Q: What is the target, and where does the binder sit on it?

A: It is a Janibacter protein containing a restriction system Mrr-like N-terminal domain, possibly just one domain of that protein. The site is helical, with many aromatic side chains among charged ones.

Q: Here is the target sequence: MANNTEVLKPWIVEALQSEGREMSILEVAKFVWEHHEQELRDAGDLFFSWQYDLRWAAQALRNEGELKAKDGKRSGGWELV

And here is the starting minibinder, of 87 residues: QEEEEAEELMSEDEIVEALAESIEILVEVHTKYGFSRREIKAIIKRFYKLVMKRHKFRKETRKKVKKVFKEAVEEAEAEEELEEEAQ

Predicted starting complex, target first:
């Protein structure tokens, strides 16, 4: 649903801005839990799928030009443009 | 059109790998922040239902996804039992 992706997109951006560098998906997930735990606990279905949904939110950010493309990178990390 | 299939760039094989990775992240994050093995098992089961509702996998991929989740649940269940016996 659009709500899951839209909720997570700003949290991914927040994480990447805090470090100012490429972050692994695990690093982003830890940041999101640490900063938004209560929101996730109150989020209904998102609480159960949010680690997976982060990937789709990241893809949406890439489609919007906010994350760097995955050209040849095999690390699976994310980085702001 | 809001459904994720129309926006996906990954093949179904890549999605299976992403799900396996997401389960590993799920287990690691929830373990770090104090969830029990019983709680993690329940979360994995609910995650499975959401994934199968969201994706229209081919039959072969559906079997792979089911196997990935079944193995994750069994692993969490075995660890729960070991913890209980060690106490």

How are its mutations judged?

A: Each design is compared with the parent, the best design so far. All structures and binding effects here are computed, not measured in a laboratory.

Q: What does E7D do to the strength of the complex?

A: Nothing notable is predicted. E7, in the binder's first helix, only grazes target Q59, so little is lost when the shorter aspartate makes no lasting contact.

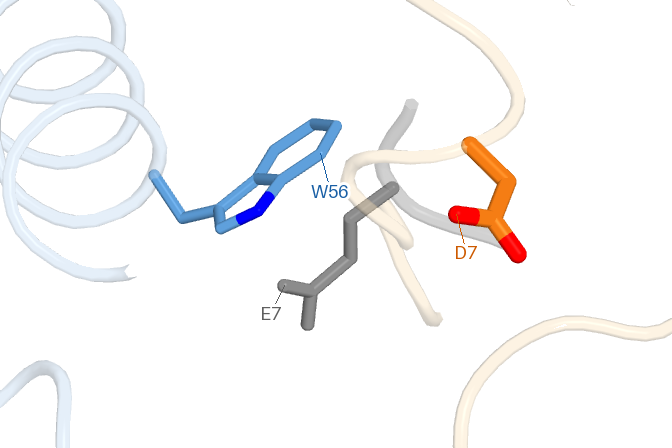
E7D near target W56, with the old binder overlaid on the new pose, the old side chain gray, the new one orange and target residues blue. The close-ups each come from a single predicted structure, whose polar contacts are dashed; the description keeps to bonds found in a majority of the models.

Q: Is binding better after H30K, or not?

A: Not better; it is predicted to be unchanged. In binder helix 2, the histidine brushes target F47, W50 and Q51. Lysine rests against target W33 and F47, but the closer contact brings no evident benefit.

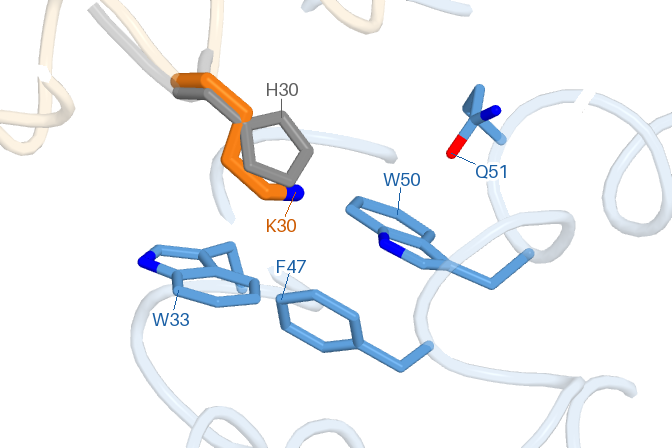
H30K with target W33, F47, W50 and Q51.

Q: What is the expected binding consequence of Y33G, F35Y and L50M together?

A: Decline. Binder Y33 lies against target W33 and E34 and hydrogen-bonds to E34, while glycine keeps only a faint touch on W33. In the following loop, Y35 retains contact with target W33 and F47 and adds a hydrogen bond to R41. In helix 3, M50 extends leucine's contact with target D45 to F48 and S49. Losing the ring at 33, or placing flexible glycine in a helix, may outweigh those gains, but no mutation is isolated.

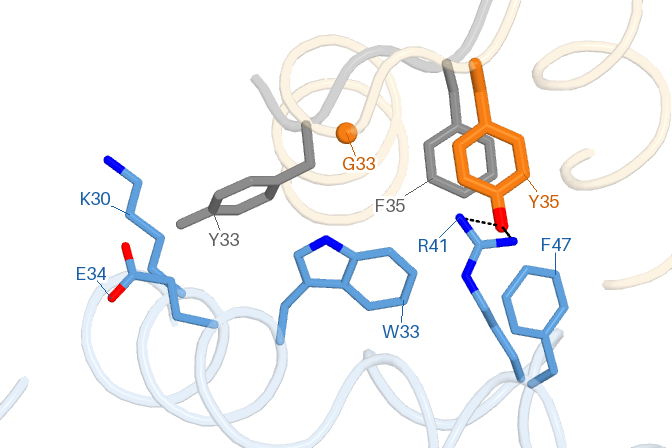
F35Y and Y33G with target K30, W33, E34, R41 and F47.

Q: If we swap in I25V, does the binder hold on any differently?

A: Not really, in the prediction. Binder I25, in helix 2, nestles against the target's I25, L26 and Q51. The smaller valine keeps only Q51, suggesting that the lost hydrophobic contacts contribute little.

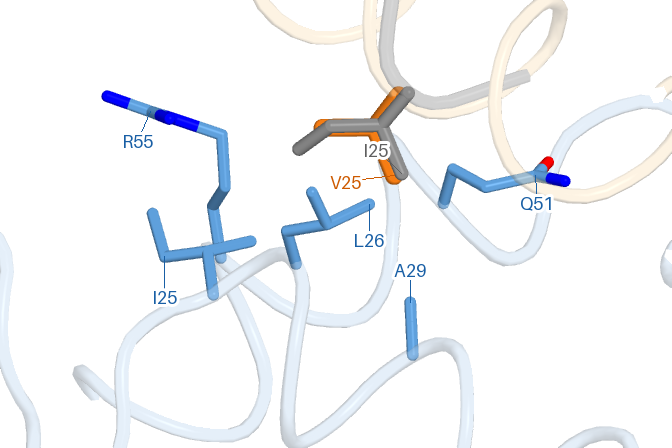
Binder I25V with target I25, L26, A29, Q51 and R55.

Q: Would combining E8A, E28I and R46Y hurt how the binder sticks?

A: No, no real effect is expected. A8 gives up a glancing contact with target W56. I28 stays against target L26 but loses the salt bridge to K30. Y46 keeps arginine's contact with target F48 and adds a hydrogen bond to D45. These changes may cancel, or each may be minor.

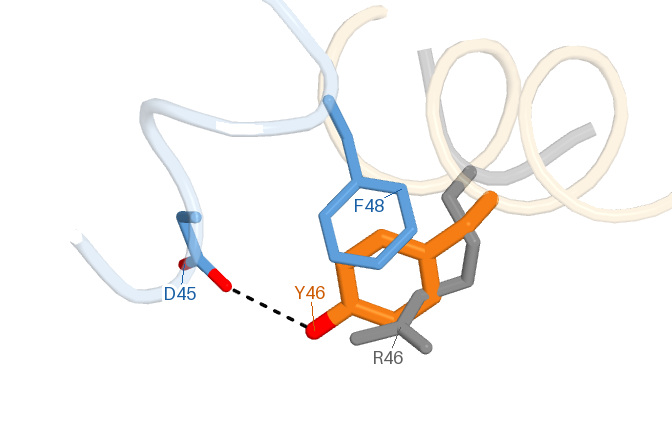
R46Y with target D45 and F48.

Q: Do I15F, E28R and L50M confer improved recognition of the target?

A: No, predicted recognition worsens. F15 lies against target Y52 and W56, where isoleucine only skims Y52, but binder M10 loses its contact with W56. R28 keeps target L26 and gives up the K30 salt bridge, while M50 touches target S49 as well as D45. The bulky ring may displace M10, though this design cannot assign blame.

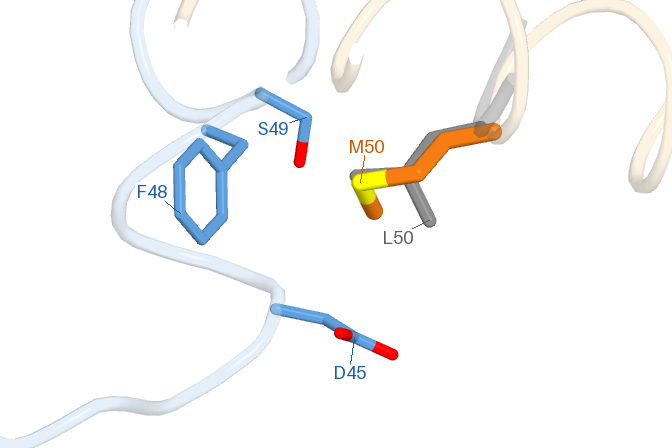
L50M with target D45, F48 and S49.

Q: What does S22D do to the strength of the complex?

A: Nothing notable, as modelled. Both side chains, in helix 2, sit against target Y52, and serine's hydrogen bond to target R55 becomes a salt bridge. One polar link apparently substitutes for the other.

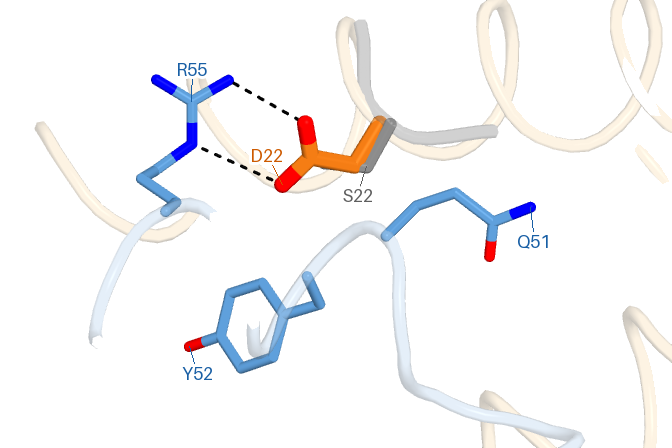
S22D with target Q51, Y52 and R55.

Q: Is binding better after R46I, or not?

A: It is expected to stay about the same. Either residue, in helix 3, leans on target F48, which suggests that a hydrocarbon surface is enough here, without the charge.

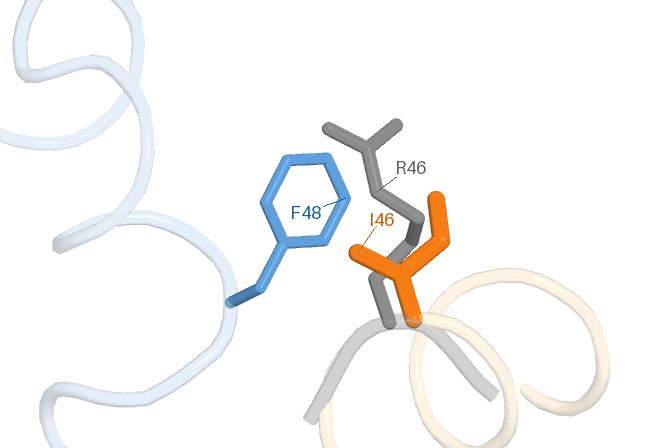
R46I with target F48.

Q: What is the predicted binding consequence of Y33S?

A: None. Serine loses tyrosine's contact and hydrogen bond with target E34, but still touches target W33 and now hydrogen-bonds to it. Binder E28, H30 and F35 also settle against target K30, W33 and R41, respectively, perhaps compensating. The ring itself seems dispensable.

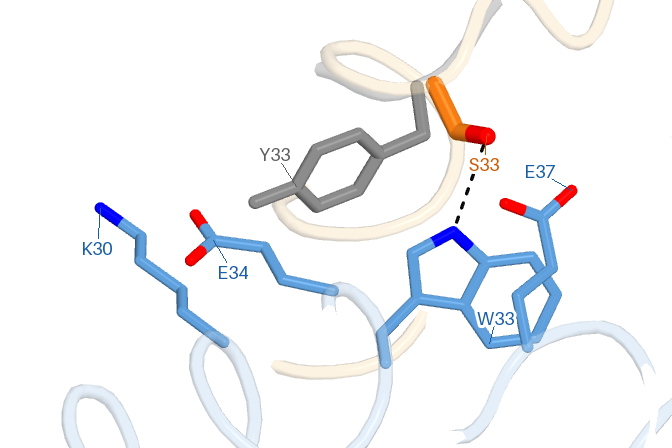
Y33S with target K30, W33, E34 and E37.

Q: If we swap in L19I, F35I and R54Q, does the binder hold on any differently?

A: Not really; the modelled hold is as before. I19 still meets target Y52, and I35 keeps target W33 but loses F47. Q54 trades the salt bridge with target D53 for faint contacts. Meanwhile binder H30 meets target W33 and binder E39 forms a salt bridge with target R41, possibly offsetting the losses.

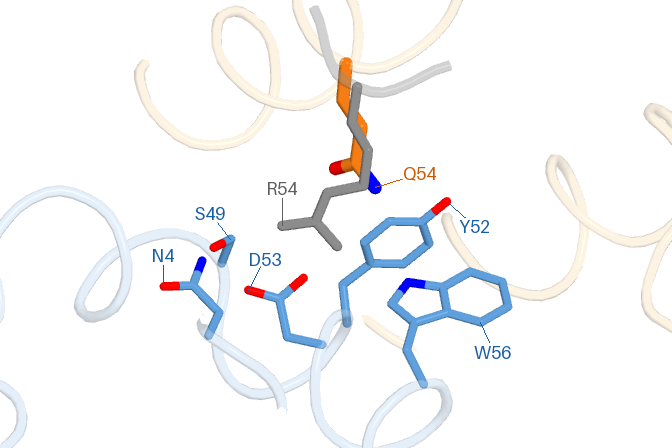
R54Q with target N4, S49, Y52, D53 and W56.

Q: Would R54I hurt how the binder sticks?

A: No, it is predicted to make no real difference. The salt bridge from helix 3 to target D53 disappears, and isoleucine merely grazes target M1. That bridge therefore appears to add little.

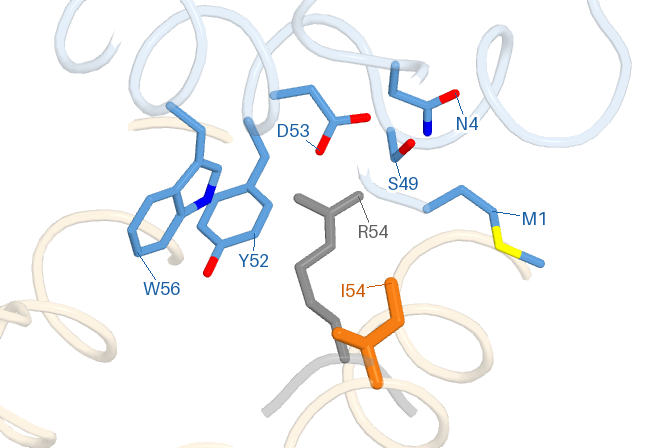
R54I with target M1, N4, S49, Y52, D53 and W56.

Q: Does I25L confer improved recognition of the target?

A: No; computed recognition is unaffected. Leucine keeps isoleucine's contacts with target I25, L26 and Q51 and adds A29, while binder V29 loses target W33. The starting design remains the parent.

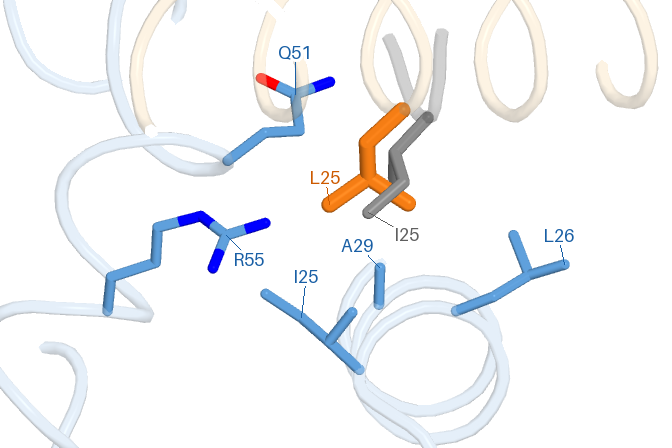
Binder I25L with target I25, L26, A29, Q51 and R55.

Q: What does I25D do to the strength of the complex?

A: It is predicted to strengthen it, and this design becomes the parent. Aspartate gives up target I25 and Q51, keeps L26 and forms a salt bridge with R55. Binder M10 also gains contact with target R55, and binder I15 with target Y52 and W56. Since valine and leucine change little, the likely lesson is that complementing the nearby arginine matters more here than hydrophobic bulk.

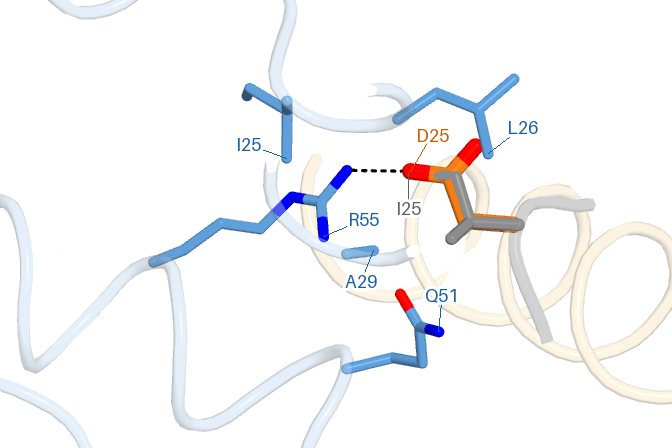
Binder I25D with target I25, L26, A29, Q51 and R55.

Q: Is binding better after A6L, or not?

A: Not better; the prediction is level with the new parent. A6, in helix 1, has no lasting target contact. Leucine reaches target A2, but touching the end of that chain seems to offer little.

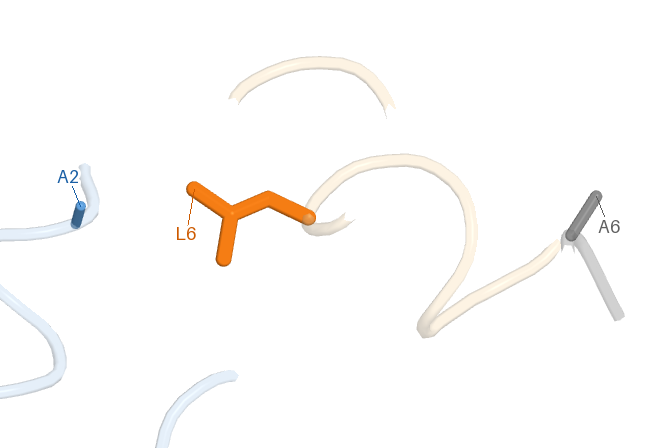
A6L near target A2, with the old binder overlaid on the new pose.

Q: What is the expected binding consequence of E3Q, E21D and R37W together?

A: Improvement. All three join I25D in the parent. Binder positions 3, in helix 1, and 37, in helix 3, have no stable target contact before or after. Shortening E21, in helix 2, reduces its salt bridge with target R55 to a slight touch. Binder S22 also loses its hydrogen bond to R55, and binder E28 its bridge to target K30. The contacts do not explain the gain, and no single mutation can take credit.

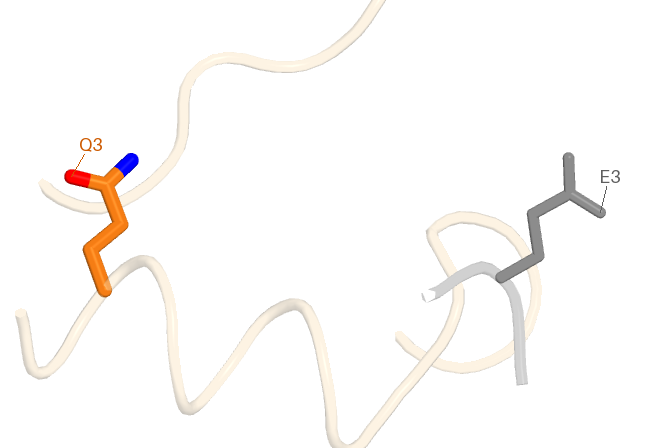
E3Q, with the old binder overlaid on the new pose and no target residue close enough to draw.

Q: If we swap in E2L, does the binder hold on any differently?

A: Not really, by the prediction. Neither side chain at this end of helix 1 engages the target steadily. Elsewhere, binder S22 regains its hydrogen bond to target R55, and binder L9 loses target Q59.

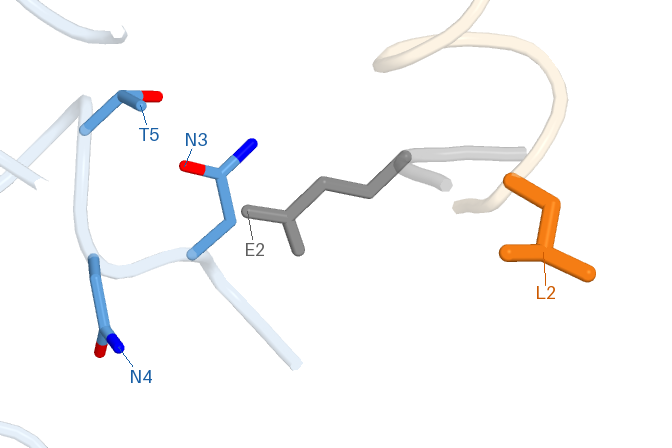
E2L with target N3, N4 and T5.

Q: Would A6M hurt how the binder sticks?

A: No, little effect is expected. In the current parent, A6 rests against target W56. Methionine makes no lasting contact, so that touch seems expendable.

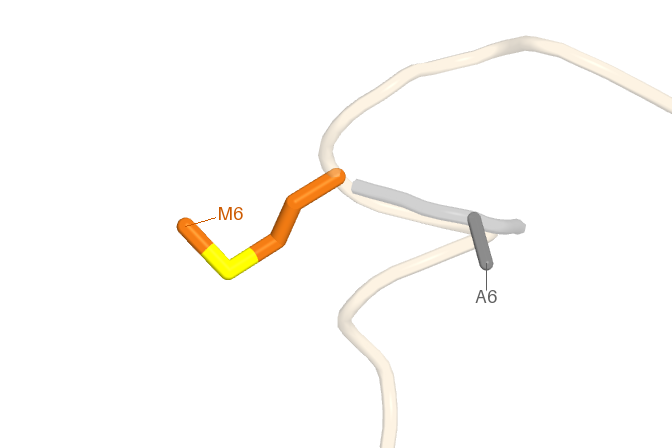
A6M, with the old binder overlaid on the new pose and no target residue near enough to show.

Q: Does E28R confer improved recognition of the target?

A: No; predicted recognition is unaffected. Both side chains lie against target L26. This parent already lacks the salt bridge to target K30, which may be why reversing the charge is tolerated.

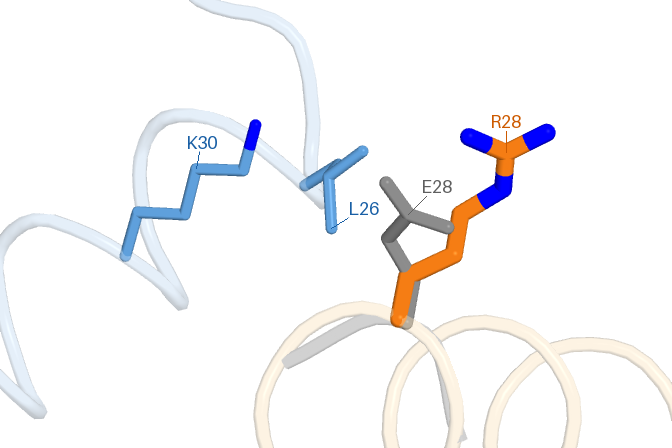
E28R with target L26 and K30.

Q: Which design is best overall?

A: The one carrying E3Q, E21D, I25D and R37W. It is predicted to bind far better than the start, and its interface is modelled with confidence.

Its sequence is: QEQEEAEELMSEDEIVEALADSIEDLVEVHTKYGFSWREIKAIIKRFYKLVMKRHKFRKETRKKVKKVFKEAVEEAEAEEELEEEAQ

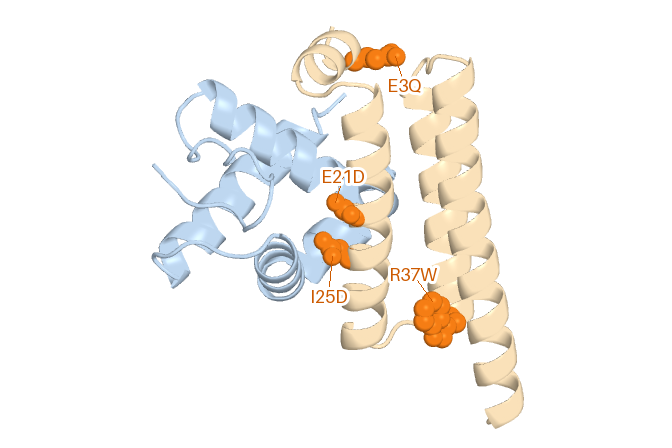
The whole final complex, with the target pale blue, the binder pale orange and side chains that differ from the start as orange spheres.

Q: What does this target want from a binder?

A: The predictions favor an aspartate at binder position 25, paired with target R55, the only mutation here that helps on its own. Placement seems to matter, since a bridge to the same arginine from position 22 brings no gain. They also favor Q3, D21 and W37 as a group, for unclear reasons.

Around that salt bridge, the favored design covers the target's aromatic residues with mostly hydrophobic side chains. Binder L9, M10 and I15 meet target W56, while binder I15, A18, L19, S22 and F47 surround target Y52. Binder V29, Y33 and F35 cover target W33, and binder I43 meets target F47 and F48. Binder Y33 and H55 add hydrogen bonds to target E34 and Y52, respectively. Many of these positions are never varied alone, so their needs are inferred from the structure.

Binder positions 28, 46 and 54 tolerate quite different side chains, and extra contacts alone are no guarantee of progress. The predictions argue against Y33G with F35Y and L50M, and against I15F with E28R and L50M. Glycine at 33, a bulky ring at 15 and the shared methionine at 50 all deserve caution, though none is shown to be harmful by itself.